# Tracing mutations in a minibinder against a Bet v I/Major latex protein domain

The target was a Bet v I/Major latex protein domain-containing protein from Asteraceae.

Target sequence: MPLSGMLVKQVTIKSDGDVFHEILRSRPHHISEMSPDSIKGVDLHEGEWGVVGSVINVDFIHDGKAKVAKEVIEAIDEEKKLVCYKVIGGDILEAYKTFLLTVQVETKEEENLVTWTFHYEKLNDNVDDPNSLMDFCLAVTKDIEKHHL

Starting binder sequence: MEGMSSEELREREEELEEKIEELKEIRDELDDIEKFAKKTFEAMKERGLLSPEEAEELEERVNKFAFQTQKVIIKLINMIRILRKELKEVRERL

The predicted pose of the binder on its target:
């Protein structure tokens, strides 16, 4: 089993793509109101909301368990409506040596295409690919959509 | 930028625009190459063109390539952001 991995999944949303990007980039702490069964809270640990280099703590429910992740904004590309987070602490790193999450929104005709990309390295070959974390991100995406319809 | 004439500011503006466009082209090309490599590998695996050993080795190499490429893309995005900040400052003085 390869230790390095990449997952890409896409979903369309009918809600405003700029709003979705702004939420993921600059006000992720509002997600707990939109997806309360999944995201219990997001707190700013260092820096400023929506600034490259800022650090957030995310309290979330995954696989029926309360978990935490500490994430830093690695990059923001406003032209592509893209934000990249790197996991730097918490439960995800118990299975993965490195973990990057990139989310991008593209407006195509009358709908918006959200793309989630994971780039990761597993700690060992007993670690599965993070499909359940991807499903979690897609579910949160649909909850954000519903809140803005 | 203090002490720059309008002509010097316009020259700097043009220089920054050119640098930004060049970096954006590299960023987009690398993103395309990364996605193409992954898509091509998956198509080869789906079509049965690889032995199990070949598929495992190629997947690891493709994924390592994708990860390193994403690191470069991140750096390019951040370089573009810095240059755009300078460009905005130059334009405000024109």
């Amino acid at each position: 089993m390869p230790l390095s991995g990449m997952l890409v999944k896409q979903v369309t949303i009918k809600s405003d793509g700029d709003v979705f990007h702004e939420i993921l980039r600059s006000r992720p702490h509002h997600i707990s109101e939109m997806s309360p069964d999944s995201i219990k809270g997001v707190d700013l640990h260092e820096g400023e909301w929506g600034v490259v280099g800022s650090v957030i703590n995310v309290d979330f429910i995954h696989d029926g368990k309360a978990k935490v992740a500490k994430e830093v904004i690695e990059a923001i590309d406003e032209e592509k409506k893209l934000v990249c987070y790197k996991v730097i602490g918490g439960d995800i790193l118990e299975a993965y040596k490195t973990f990057l999450l990139t989310v991008q929104v593209e407006t195509k005709e009358e709908e918006n295409l959200v793309t989630w990309t994971f780039h990761y390295e597993k700690l060992n070959d007993n670690v599965d690919d993070p499909n359940s974390l991807m499903d979690f991100c897609l579910a949160v995406t649909k909850d954000i959509e519903k809140h803005h319809l | 930028m203090e002490g720059m004439s309008s002509e010097e500011l316009r020259e700097r503006e043009e220089e920054l625009e050119e640098k930004i466009e060049e970096l954006k082209e590299i960023r987009d090309e690398l993103d395309d190459i990364e996605k193409f490599a992954k898509k091509t590998f998956e198509a080869m695996k789906e079509r049965g063109l690889l032995s199990p050993e070949e598929a495992e080795e190629l997947e690891e190499r493709v994924n390592k390539f994708a990860f390193q490429t994403q690191k470069v893309i991140i750096k390019l995005i951040n370089m573009i952001r810095i240059l755009r900040k300078e460009l905005k400052e130059v334009r405000e003085r024109l």

Nothing here was measured; every structure and every effect on binding is a prediction.

Round 1. As for Glu34Arg, the binder ended up with better predicted binding. On the binder's first helix, glutamate had rested against target Met6 and hydrogen-bonded to target His119; arginine kept only the hydrogen bond. Meanwhile, binder Glu60 gained hydrogen bonds to target Ser4, and binder Phe67 reached target Tyr120, so the benefit may have been indirect. This variant became the working design.

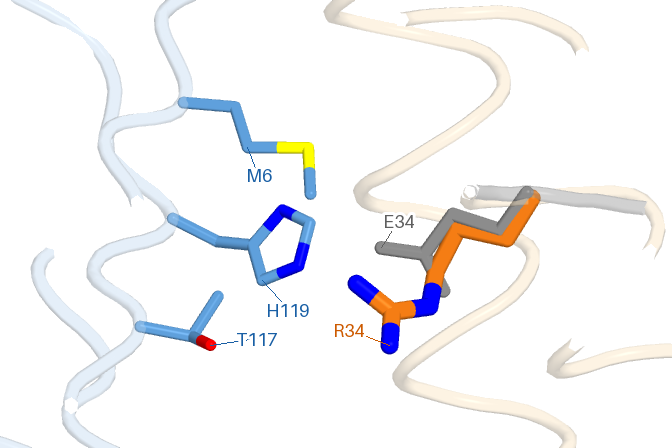
Glu34Arg, with the old side chain in gray, the new one in orange, and target Met6, Thr117 and His119 in blue. Only one of the repeated predictions is pictured each time, with dashes for its possible hydrogen bonds; a bond that most other predictions lack is treated as absent in the text.

Round 2. The modelled grip of the Arg34Gln + Phe67Met + Gln70Met + Ile80Met variant tightened. Gln34 preserved the hydrogen bond to target His119. On the second helix, Met67 retained phenylalanine's contacts with target Thr98, His119 and Tyr120, but not Leu100 or Glu121. Met70 stayed against His119 while giving up a hydrogen bond to target Thr102, and binder position 80 remained outside the interface. Flexible, nonpolar methionines may suit this strand surface, though no mutation was isolated. All four were carried forward.

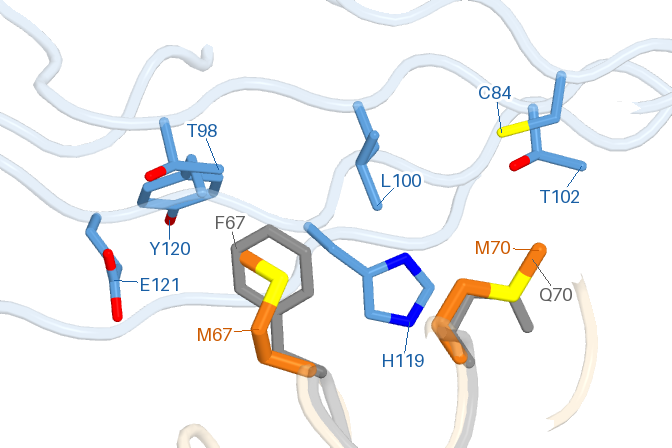
Phe67Met + Gln70Met, with target residues including Thr98, Leu100, Thr102, His119 and Tyr120.

Round 3. For the binder carrying Lys24Arg + Asp31Met + Asn63Gly, predicted association was favored over the working design. Arg24 maintained the salt bridge to target Glu79, and Met31 grazed target Lys80 and Leu82, where aspartate had made no lasting contact. Gly63 surrendered asparagine's hydrogen bond to the target Ser4 backbone and only brushed Ser4 and Gly5. Removing that side chain may have let the helix settle more comfortably against the strand. All three mutations were kept.

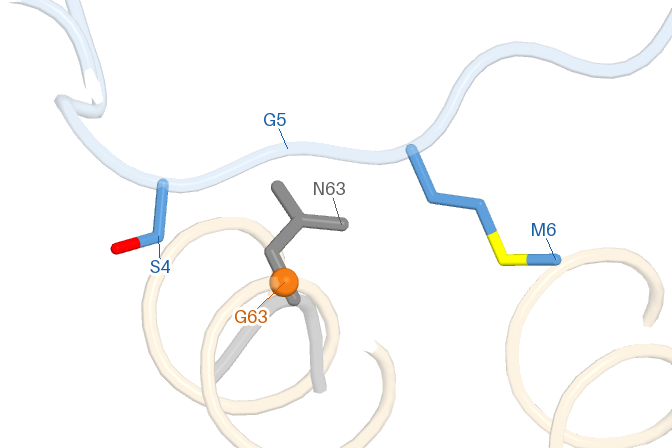
Asn63Gly beside target Ser4, Gly5 and Met6.

Round 4. Met31Ile + Glu56Gln + Glu60Trp + Ile74Tyr was predicted to leave the binder holding the target far less tightly. The variant could not be placed reliably, so its contacts were unknown. Previously, Glu60 had hydrogen-bonded to target Leu3 and Ser4, and Ile74 had nestled against target Glu74, Ala75 and Cys84. Large rings might have disrupted either patch. The working design stayed unchanged.

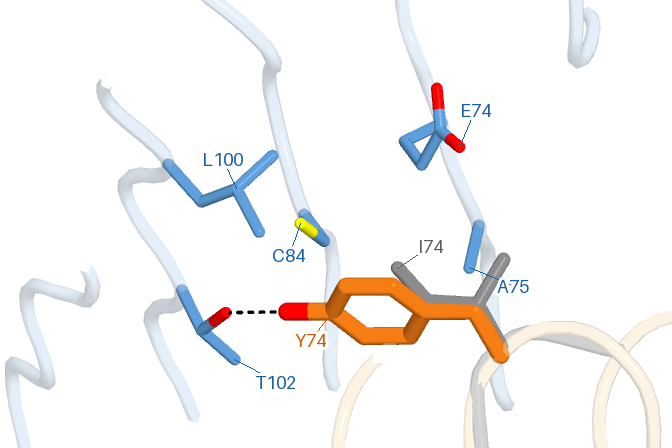
Ile74Tyr with target Glu74, Ala75, Cys84, Leu100 and Thr102.

Round 5. The Ile74His variant's computed grip was looser than before. Histidine met the same target residues as isoleucine, namely Glu74, Ala75 and Cys84, but binder Met70 lost touch with Cys84. A flat, polar ring probably fitted this patch less well than a branched hydrocarbon. Isoleucine stayed.

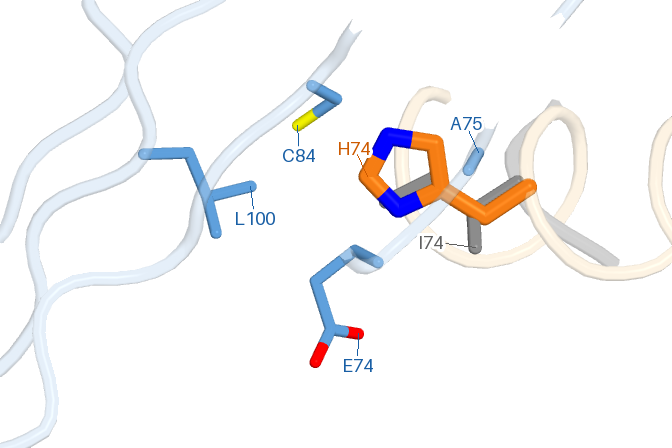
Ile74His with target Glu74, Ala75, Cys84 and Leu100.

Round 6. With Lys38Tyr, the binder appeared in the prediction to bind about as tightly. Lysine had leaned on target Met6 and hydrogen-bonded to its backbone. Tyrosine lay along target Met6, Leu7 and Val8, bonding to the Val8 backbone instead. The wider contact apparently amounted to an even trade, and it was not adopted.

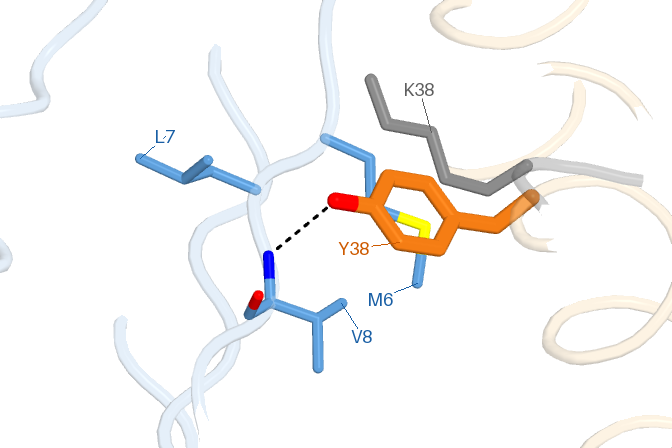
Lys38Tyr alongside target Met6, Leu7 and Val8.

Round 7. As for Met79Arg, the binder was predicted to bind about as well as before. Neither side chain at this second-helix position made lasting contact with the target, which probably explained why the added charge mattered little. Methionine was retained.

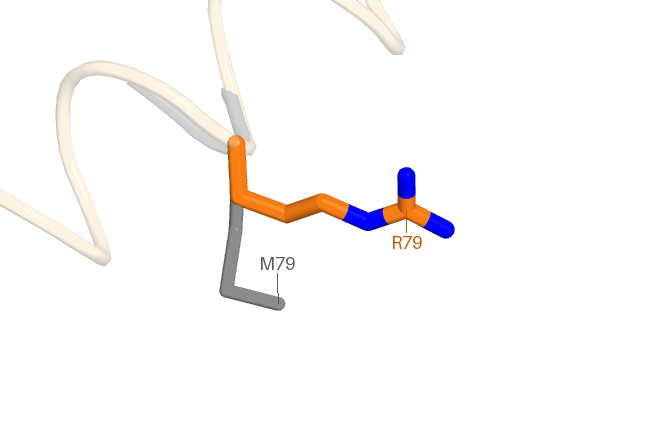
Met79Arg, with no target residue near enough to be drawn.

Round 8. The predicted grip of the Arg84Tyr variant neither tightened nor loosened appreciably. Arginine's salt bridge to target Glu79 gave way to a hydrogen bond and packing with the same residue, while binder Arg24 stopped resting against it. A neutral donor thus seemed an adequate substitute here, but the working design kept arginine.

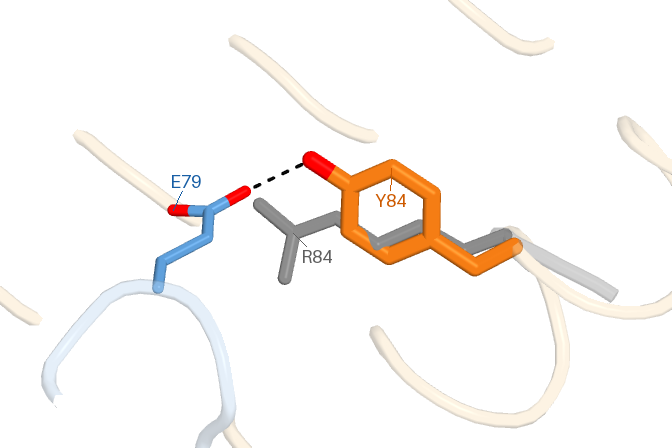
Arg84Tyr next to target Glu79.

Round 9. For the binder carrying Glu59Phe + Glu60Gln + Gly63His + Lys64Glu, computed association was strongly disfavored relative to the working design. Phe59 lost contact with target Pro2, and Gln60 touched Pro2 instead of hydrogen-bonding to target Leu3 and Ser4. Binder position 64 still only skimmed Ser4. His63 pressed against target Ser4 through Met6 and bonded to the Met6 backbone, but binder Gln34 and Lys38 lost their hydrogen bonds. Histidine may have made its contacts at its neighbors' expense. The set was dropped.

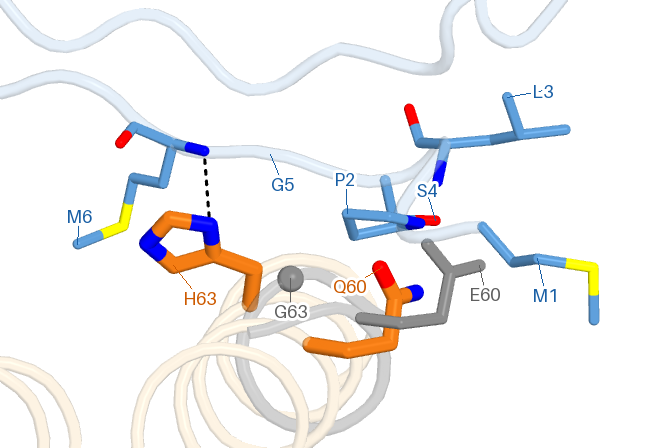
Glu60Gln + Gly63His with target Met1 through Met6.

Round 10. Lys35Glu + Glu60Arg + Ala66Met + Ile77Glu was expected to leave the binder attached much less tightly, and no dependable arrangement of the complex emerged. Ile77 had lain against target Ala75 and Asp77, so glutamate there could have brought like charges together. Arg60 could also have forfeited glutamate's hydrogen bonds to target Leu3 and Ser4. Both explanations remained conjecture, and nothing was kept.

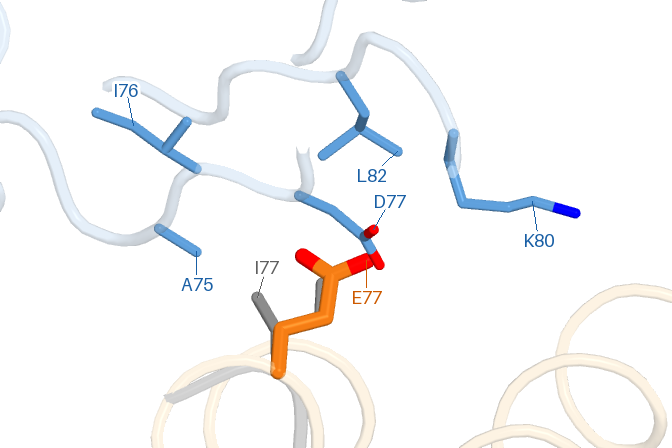
Ile77Glu, overlaid on the earlier design's pose, with target Ala75, Ile76, Asp77, Lys80 and Leu82.

Round 11. The Glu25Lys + Arg47Lys + Arg84Tyr variant's modelled grip was essentially no tighter or looser than before. Binder positions 25 and 47, on the first helix, stayed out of the interface. Tyr84 again replaced the salt bridge to target Glu79 with a hydrogen bond, echoing round 8. The working design stood.

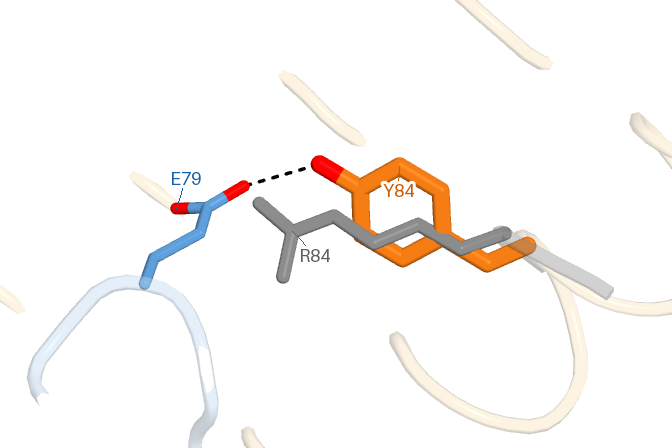
Arg84Tyr with target Glu79.

Round 12. With Arg24Glu + Glu56Pro + Glu60Leu + Gly63Ser, the modelled binder appeared to bind less tightly. Glu24 turned a salt bridge with target Glu79 into a likely repulsion, and Pro56 scarcely reached target Pro2. Leu60 touched target Pro2 and Ser4, but its side chain could not hydrogen-bond. Ser63 did bond to the Ser4 backbone, while binder Ala66 lost contact with target Met6. Several of these changes could have contributed, and all were discarded.

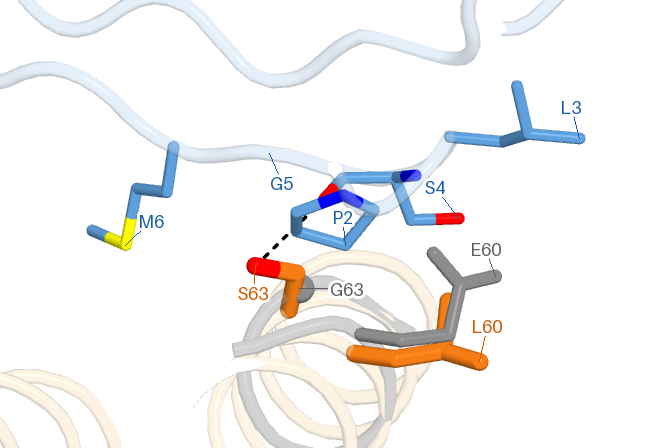
Glu60Leu + Gly63Ser with target Pro2 through Met6.

Round 13. As for Gly63His + Ala66Ser + Met70Phe + Asn78Trp, predicted binding ended up far worse. Ser66 stayed against target Met6, and Phe70 added contact with target Leu100. Trp78 exchanged a hydrogen bond to the target Glu74 backbone for contact with target Val52. His63 bonded to the target Ser4 backbone, yet binder Gln34 again came away from target Met6 and His119, suggesting crowding as in round 9. None was carried forward.

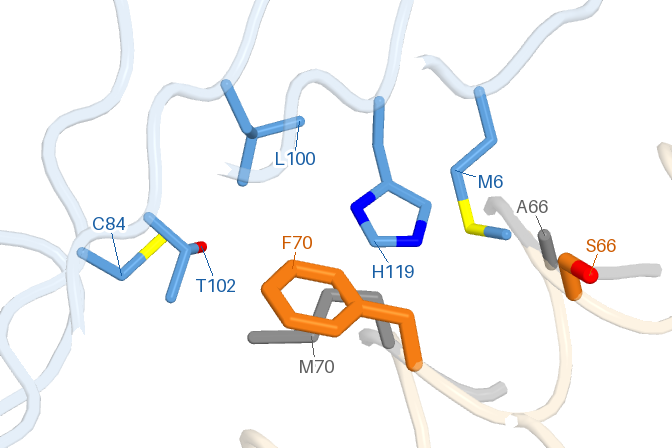
Ala66Ser + Met70Phe with target Met6, Cys84, Leu100, Thr102 and His119.

Round 14. The computed grip of the Asp28Ser + Glu56Phe + Gly63Leu variant loosened sharply. Ser28 lost the salt bridge to target Lys80, and Phe56 shifted from target Pro2 to Met1. Leu63 spread over target Pro2, Ser4, Gly5 and Met6, while binder Gln34 lost its contact with Met6 and binder Lys38 its hydrogen bond there. Bulk at position 63 was again a plausible cause, as was the missing salt bridge. The variant was set aside.

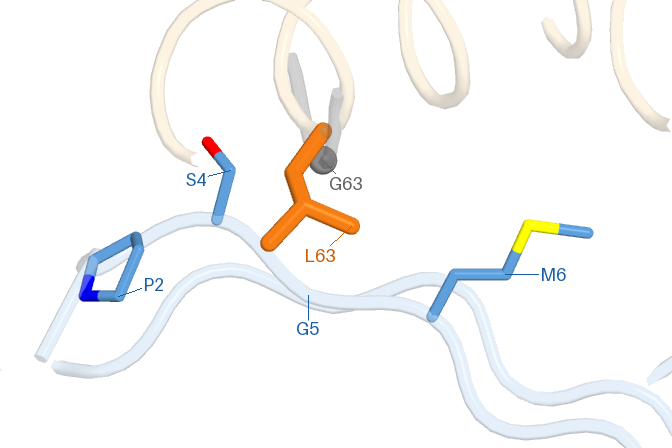
Gly63Leu with target Pro2, Ser4, Gly5 and Met6.

Round 15. For the binder carrying Arg24Glu + Glu56His + Ala66Met, predicted association was disfavored relative to the working design. Glu24 again faced the like charge of target Glu79, while His56 touched target Met1 as well as Pro2. Met66 stayed on target Met6, but binder Gln34 and Lys38 no longer rested there, perhaps displaced by the longer side chain. These mutations were not kept.

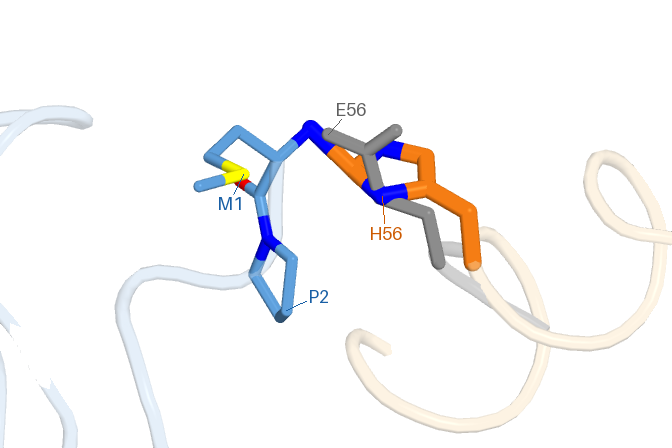
Glu56His beside target Met1 and Pro2.

Round 16. Glu56Asp was predicted to leave the binder holding on about as tightly. The shorter acid kept both the charge and the contact with target Pro2, so the extra reach seemed unnecessary. The working design retained glutamate.

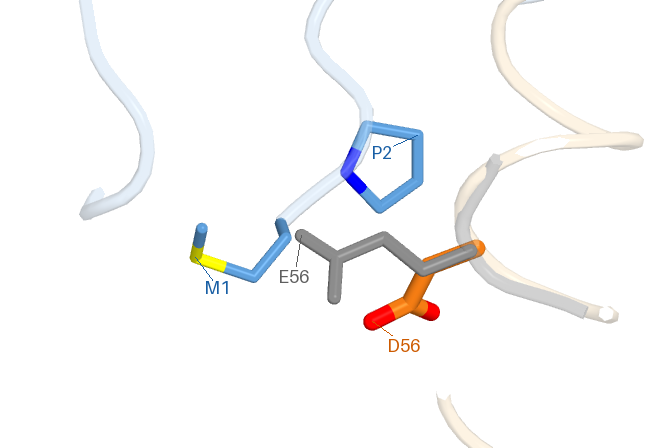
Glu56Asp beside target Met1 and Pro2.

The best design overall was the one from round 3, predicted to bind far better than the start. It carried Lys24Arg + Asp31Met + Glu34Gln + Asn63Gly + Phe67Met + Gln70Met + Ile80Met.

Final binder sequence: MEGMSSEELREREEELEEKIEELREIRDELMDIQKFAKKTFEAMKERGLLSPEEAEELEERVGKFAMQTMKVIIKLINMMRILRKELKEVRERL

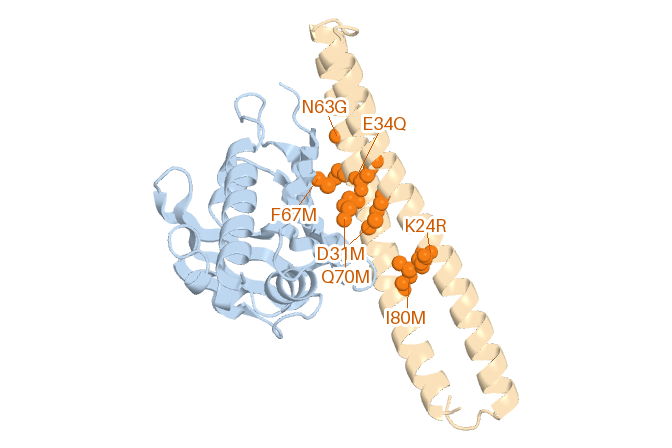
The final complex, with the target in pale blue, the binder in pale orange, and side chains that differ from the start as orange spheres.

Against this target, the predictions favored a nonpolar center on the binder's second helix: Met67 and Met70 around target His119, and Ile74 and Ile77 around target Ala75. Along the target's N-terminal stretch, they favored small binder residues, Gly63 and Ala66, with hydrogen bonds from Glu60. Binder Gln34, Asn78 and either lysine or tyrosine at 38 supplied further hydrogen bonds. Complementary charges completed the interface, with binder Arg24, Arg27 and Arg84 at the acidic patch of target Asp77 and Glu79, and binder Asp28 opposite target Lys80. Tyrosine at binder position 84 and aspartate at 56 were tolerated.

The predictions disfavored histidine at binder position 74, along with variants that enlarged Gly63 or Ala66, replaced Glu60, or put an acid at 24 or 77. Among these, only Ile74His was tested alone, so the other warnings rest on combined mutations.